Design review of a nanobody against a bacterial PemK/MazF family toxin

The starting design was a 118-residue nanobody modelled against a loop-rich surface and neighbouring helix of a bacterial PemK/MazF family toxin, from a type II toxin-antitoxin system.

Target sequence: MTSRSPSPPAPAPSCLPTSRRKPGPAPWVSTKARPGEVWFADLGLAAKNRPVLVLAVPNENDARSLVVVAPLTSQIRNLRGEVALGPLPWLPKLSAVNVQGLASFDPSYLARKMGQLDSRRLAAVKDALRDLLDL

Starting nanobody: QVQLQESGGGLVQAGGSLRLSCAASAANFRYFDFGWYRQAPGKERAAAAAALASGTTGAADSVKGRFTISRDNAKNTVYLQMNSLKPEDTAVYYCAAFDVRTGSADYWGQGTQVTVSS

Here is the predicted structure of the unmutated complex.
């Protein structure tokens, strides 16, 4: 039930009884995010909310259901692992992707899609990841 | 290697219009993404609009429907048409260019002042 959270709101009891509808497995709900999209992530307690670039999403049959992301930073220092994004109509501050901040978490933390990188920007991020990871 | 020069700013009454121009000295203008940014007193610089080399354009939510960005690759110029101007649009407007192929640096103009009076 990791796609769980699921939980849509329970139906009103009035429709009961066993009103357990098929629970079936809710079909594992694939994340709506796709690689190359930038989402505002609501990470809750331990981390500041911030935009993240989605780099990988789980396949529908994966037992582990995490997205892999890299955060954006508006404090661009042109350091190794920063990929400046330049102007984008949906990005309110100039930002860079910080590939050193590579992380994974539950897709439910992706709160709002902000936009999508074009293939050239995404390729630049992937090149920076290859460099960072010695691939 | 890219120089940007904005023009077209000035004083305008609320409800009026201005058109900003950004002339770029760039050998490969068509491979650049461009944006207009603005900075009001005491505020951070924020995006107003962008025109990507792919042809995609857009404007920030706060100005959507009022500001339109366009680019003319033959003239190496980017424009920002600003309609229905409001006092809160008062800011210095900057043109920025980004070479997506290299990914390493943004180029900026010196800015042009837009003042919208009540």
């Amino acid at each position: 039930m990791t796609s769980r959270s699921p939980s849509p709101p329970a139906p009103a009891p009035s429709c009961l009884p066993t009103s357990r509808r098929k629970p079936g497995p809710a079909p594992w709900v694939s994340t709506k995010a796709r690689p190359g999209e930038v989402w505002f992530a609501d990470l809750g307690l331990a981390a500041k909310n911030r935009p993240v670039l989605v780099l990988a999403v789980p396949n529908e049959n994966d037992a582990r259901s995490l997205v892999v992301v890299a955060p954006l930073t508006s404090q661009i220092r042109n350091l190794r692992g920063e990929v400046a994004l330049g102007p984008l109509p949906w990005l309110p501050k100039l930002s860079a992707v910080n590939v050193q901040g590579l992380a994974s978490f539950d897709p439910s933390y992706l709160a709002r899609k902000m936009g999508q990188l074009d293939s050239r920007r995404l390729a630049a991020v992937k090149d920076a990841l290859r460099d960072l990871l010695d691939l | 290697q890219v120089q940007l020069q904005e023009s077209g700013g000035g004083l305008v009454q609320a409800g009026g219009s201005l058109r900003l121009s950004c002339a770029a000295s760039a050998a490969n203008f068509r491979y650049f993404d461009f944006g207009w940014y603005r900075q009001a007193p005491g505020k951070e610089r924020a995006a107003a609009a962008a025109a990507l080399a792919s042809g995609t354009t857009g404007a920030a939510d706060s100005v959507k429907g009022r500001f339109t960005i366009s680019r003319d690759n033959a003239k190496n110029t980017v424009y920002l048409q600003m309609n229905s101007l409001k006092p809160e649009d008062t800011a210095v407007y900057y043109c920025a260019a980004f070479d997506v192929r290299t990914g390493s640096a943004d180029y900026w103009g010196q800015g042009t002042q837009v003042t919208v009076s009540s």

Numbering runs sequentially along each chain, not by an antibody scheme. The binder's Phe98 lay along target residues Ala84 to Pro87, and its Ala50 against Pro87, Leu88 and Pro89. Binder Asp33 touched the target's Pro87 and formed a salt bridge with Arg121 in the helix, where binder Val100 met Arg120 and Arg121. From the nanobody framework, Tyr37 touched target Pro87 and Leu94, Trp108 also met Leu94, Glu44 paired with Lys93, and Ala47 shared a backbone hydrogen bond with Pro92.

All structures and outcomes here were computed, and none was measured.

1. The first candidate carried L52Y in CDR2, where the leucine had only grazed target Pro87 to Pro89, Asp118 and Arg121. It ranked lower than the starting design, which remained the current lead. No reliable pose emerged, so crowding by the larger ring was only a possible explanation.

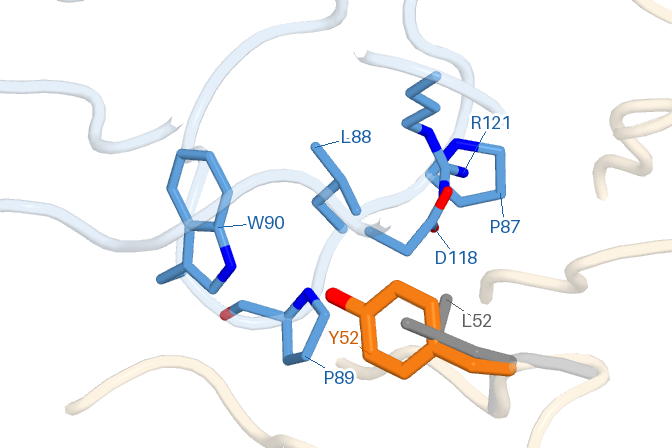
L52Y laid onto the earlier design's pose near target Pro87 to Trp90, Asp118 and Arg121, with the old side chain gray, the new one orange and target residues blue. Each close-up shows one of several predicted models, with close polar atoms joined by dashes; a bond that most other predictions lack is treated as absent in the text.

2. D106H replaced a CDR3 aspartate that had brushed target Gly86 and Leu94. Predicted affinity increased greatly, and this candidate became the current lead. His106 rested against target Ala84 and Leu94 and hydrogen-bonded to the Gly86 backbone, although binder Tyr37 lost its contact with Pro87. A ring able both to pack and to hydrogen-bond probably suited this largely nonpolar patch better than a carboxylate.

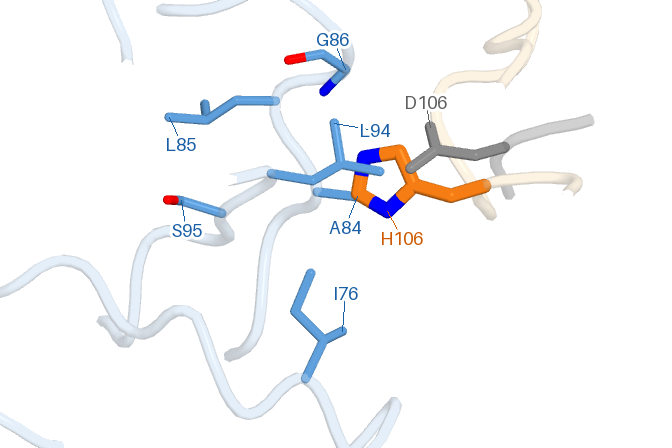
D106H beside target Ile76, Ala84, Gly86 and Leu94.

3. In CDR1, D33F replaced the aspartate that touched target Pro87 and paired with Arg121. The candidate ranked far lower than the current lead. It could not be placed on the target with confidence, but the missing negative charge was a plausible cause.

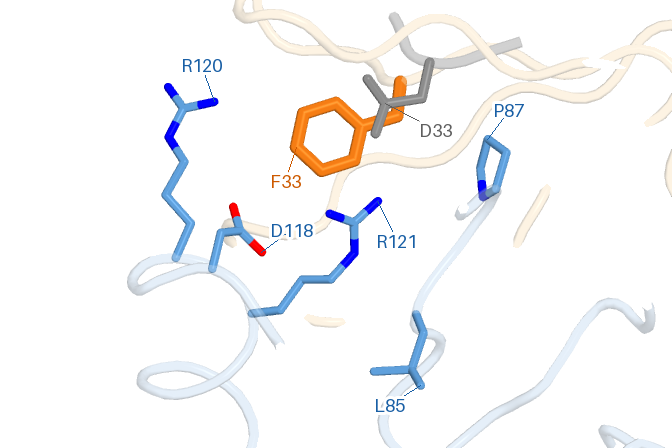
D33F with target Pro87, Asp118, Arg120 and Arg121.

4. D33S and H106P came together, changing the binder's partner for target Pro87 and Arg121 and the histidine that engaged Ala84, Gly86 and Leu94. The pair underperformed by a wide margin in silico. No dependable pose was obtained. Serine cannot form a salt bridge and proline cannot donate a hydrogen bond, so either replacement could have been responsible.

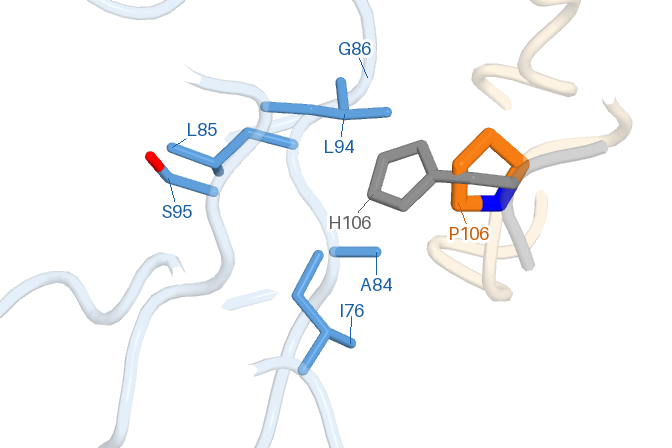
H106P near target Ala84, Gly86 and Leu94.

5. D33I put a branched hydrocarbon in place of the aspartate facing target Pro87 and Arg121. Predicted affinity decreased sharply. Ile33 still lay against Pro87 but offered no salt bridge, suggesting that nonpolar contact alone was insufficient here.

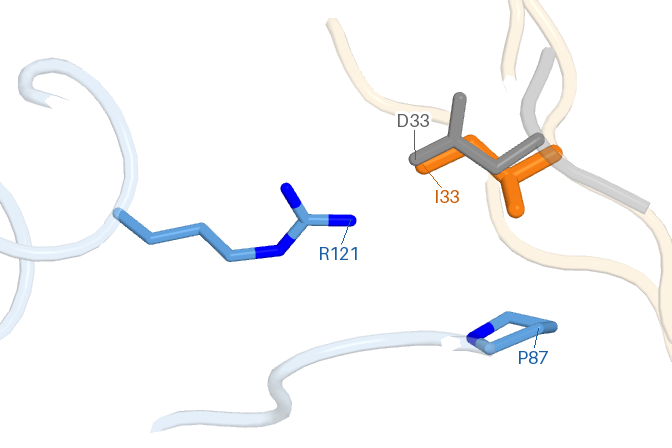
D33I next to target Pro87 and Arg121.

6. F98Y added a hydroxyl to the CDR3 ring lying along target Ala84, Leu85, Gly86 and Pro87. This candidate ranked higher and became the current lead, with D106H retained. Tyr98 kept those contacts and added a hydrogen bond to the Ala84 backbone. The gain probably came from engaging an available backbone group without sacrificing the ring's fit.

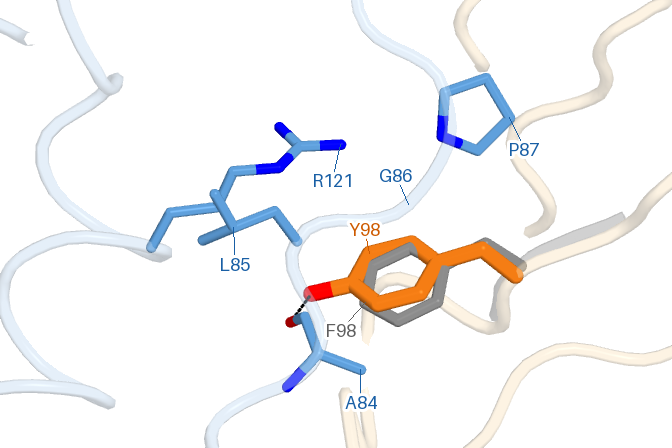
F98Y along target Ala84 to Pro87.

7. H106A shortened the side chain that met target Ala84 and Leu94 and bonded to Gly86. The result ranked far lower. Ala106 made no consistent target contact. Elsewhere, binder Tyr37 and Ala50 gained contacts with target Pro87 and Leu88 respectively, while binder Asp33 came near the target's like-charged Asp118. The loss suggested that histidine contributed through its own interactions, beyond simply removing the original aspartate.

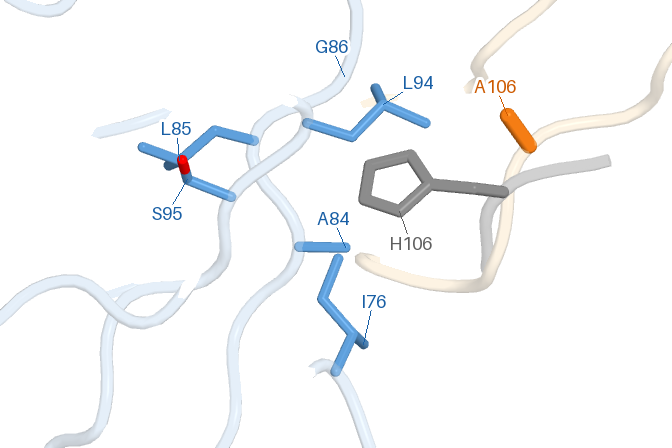
H106A with target Ile76, Ala84, Gly86 and Leu94.

8. G58F in CDR2 and G103L in CDR3 replaced glycines that had lightly touched target Pro89 and Ala84 respectively. The candidate outperformed the current lead in silico, and both replacements were carried forward. Phe58 covered target Pro87, Leu88 and Pro89, while Leu103 lay against Arg120 and Arg121. Binder Val100 and Arg101 gained backbone hydrogen bonds to target Arg120. Binder Ala50 and Leu52 lost contact with Pro89, and Leu52 settled against Pro87. Covering the proline rings and the arginines' aliphatic stems plausibly helped, though neither replacement could be credited separately.

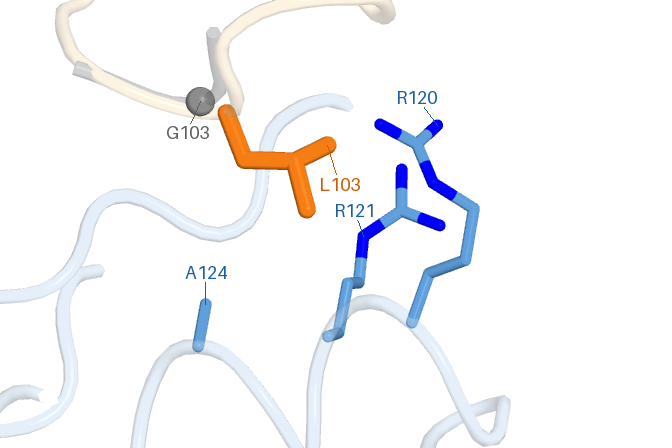
G103L beside target Arg120, Arg121 and Ala124.

9. D33H exchanged the aspartate at target Pro87 and Arg121 for a polar ring. A large decrease in predicted affinity followed. His33 kept the Pro87 contact without the salt bridge, while binder Leu52 lost Pro87 and binder Leu103 lost Arg121. As with phenylalanine, serine and isoleucine, the absent negative charge was the simplest explanation.

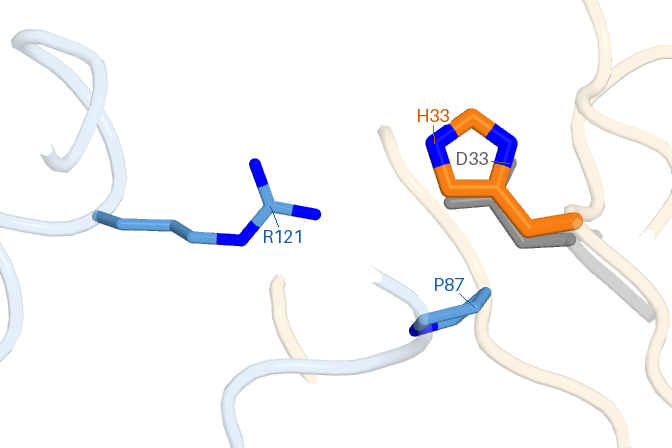
D33H near target Pro87 and Arg121.

10. S104L enlarged a CDR3 serine that had skimmed target Ala84. It ranked lower than the current lead. Leu104 made only glancing contact with target Asn78 and Ala84, which did not explain the decline.

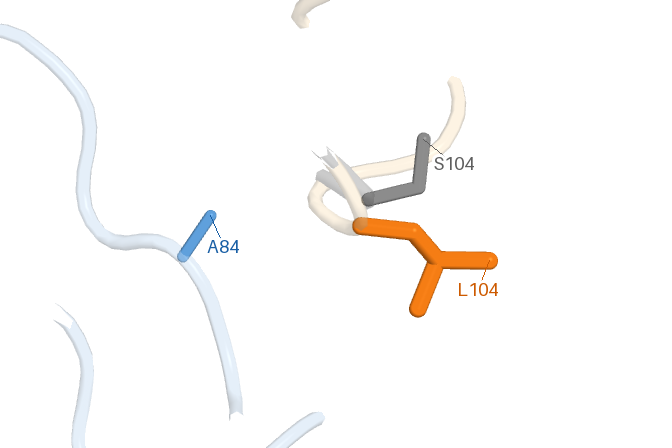
S104L with target Ala84.

11. S104G removed the side chain of the same serine near target Ala84. Predicted affinity was essentially unchanged, and the current lead kept Ser104. Glycine's contact with Ala84 was similarly faint, suggesting that the serine side chain added little.

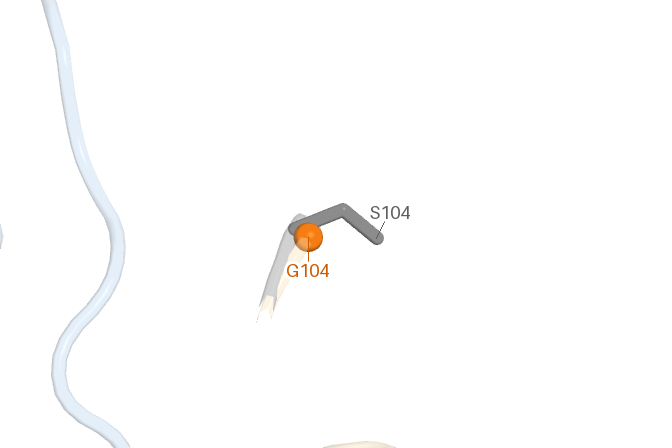
S104G, with no target residue close enough to be drawn.

12. F58I and L103F changed the binder's ring over target Pro87 to Pro89 and its leucine against Arg120 and Arg121. In silico, the candidate underperformed severely. Without a trustworthy pose, a poorer shape match at either site remained conjecture.

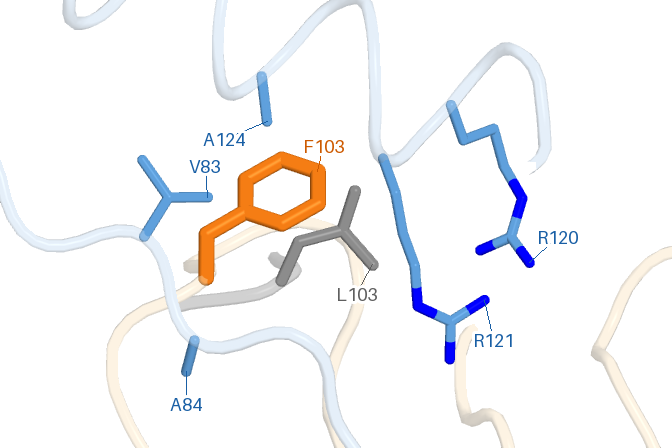
L103F among target Val83, Ala84, Arg120, Arg121 and Ala124.

13. L52F and Y98D replaced the leucine on target Pro87 and the tyrosine that spanned Ala84 to Pro87 and bonded to Ala84. This combination ranked far lower. Its placement was uncertain. Trading the ring at 98 for a charge may have been costly, as may aromatic bulk at 52, in keeping with L52Y.

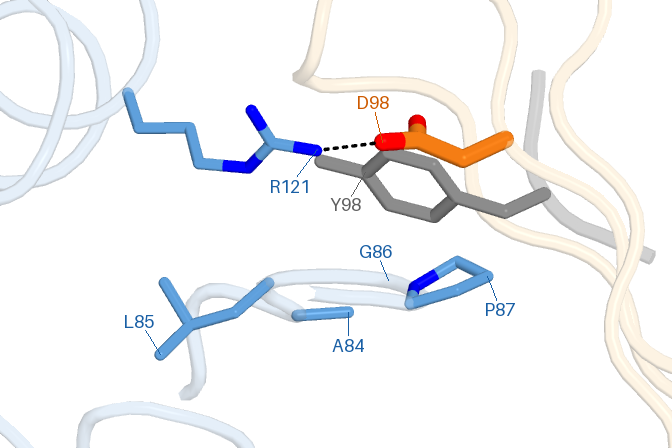
Y98D beside target Ala84 to Pro87 and Arg121.

14. F58G restored glycine where phenylalanine covered target Pro87 to Pro89, and L103Y replaced the leucine against Arg120 and Arg121. Predicted affinity decreased steeply. Gly58 only grazed Pro89, whereas Tyr103 kept both arginine contacts and reached target Ala124. Binder Tyr37 regained Pro87, Ala50 regained Pro89, and Leu52 shifted from Pro87 to Pro89. Binder Arg101 lost its bond to target Arg120, and His106 lost a contact with target Ile76. Uncovering the prolines, disturbing CDR3 or both could have caused the drop.

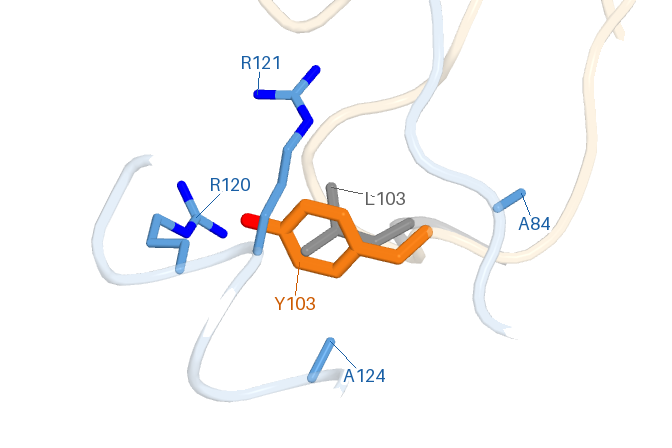
L103Y with target Arg120, Arg121 and Ala124.

15. F34W enlarged a CDR1 residue that scarcely reached target Pro87, and F58D replaced the ring over Pro87 to Pro89. The candidate ranked much lower than the current lead. Trp34 remained marginal, and Asp58 kept only Pro89. Binder Leu52 lost target Pro87, while His106 lost Ile76 and gained packing against Gly86. A short, charged side chain probably suited the nonpolar proline stretch poorly, although an effect of Trp34 could not be excluded.

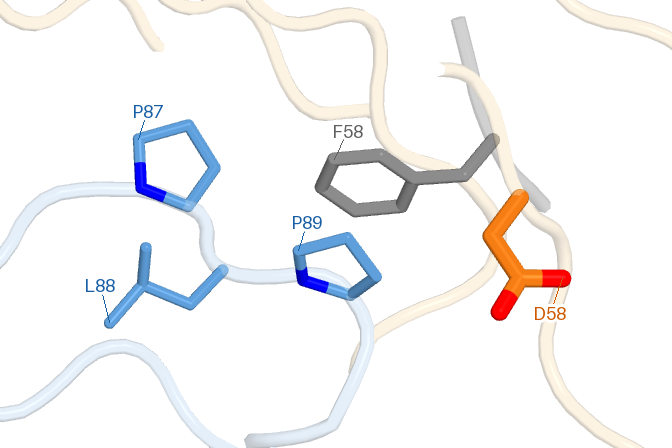
F58D next to target Pro87, Leu88 and Pro89.

The best design overall was candidate 8, carrying G58F, F98Y, G103L and D106H. It ranked far higher than the starting design, and its interface was predicted with confidence.

Final nanobody: QVQLQESGGGLVQAGGSLRLSCAASAANFRYFDFGWYRQAPGKERAAAAAALASGTTFAADSVKGRFTISRDNAKNTVYLQMNSLKPEDTAVYYCAAYDVRTLSAHYWGQGTQVTVSS

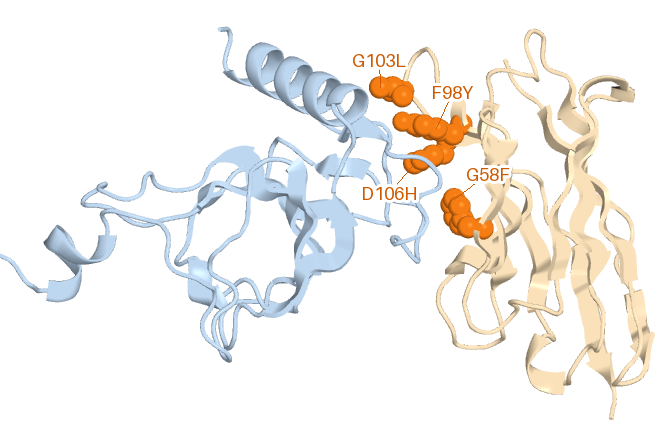
The final complex, with the target pale blue, the binder pale orange and side chains that differ from the start shown as orange spheres.

Against this target, the predictions favored an acidic binder residue, Asp33, opposite target Arg121. They also favored rings that both packed and hydrogen-bonded to the target backbone: Tyr98 at Ala84 and His106 at Gly86. Aromatic Phe58 over the target's prolines and aliphatic Leu103 against its helical arginines were favored as a pair. The framework contacts of Tyr37, Glu44, Ala47 and Trp108 with target Pro92 to Leu94 persisted, but those positions were never varied.

The predictions argued against removing the charge at binder position 33, trimming 106 to alanine, or placing tyrosine at 52 or leucine at 104. Giving up the ring at 58 or 98 also looked unfavorable, though that evidence came only from paired replacements.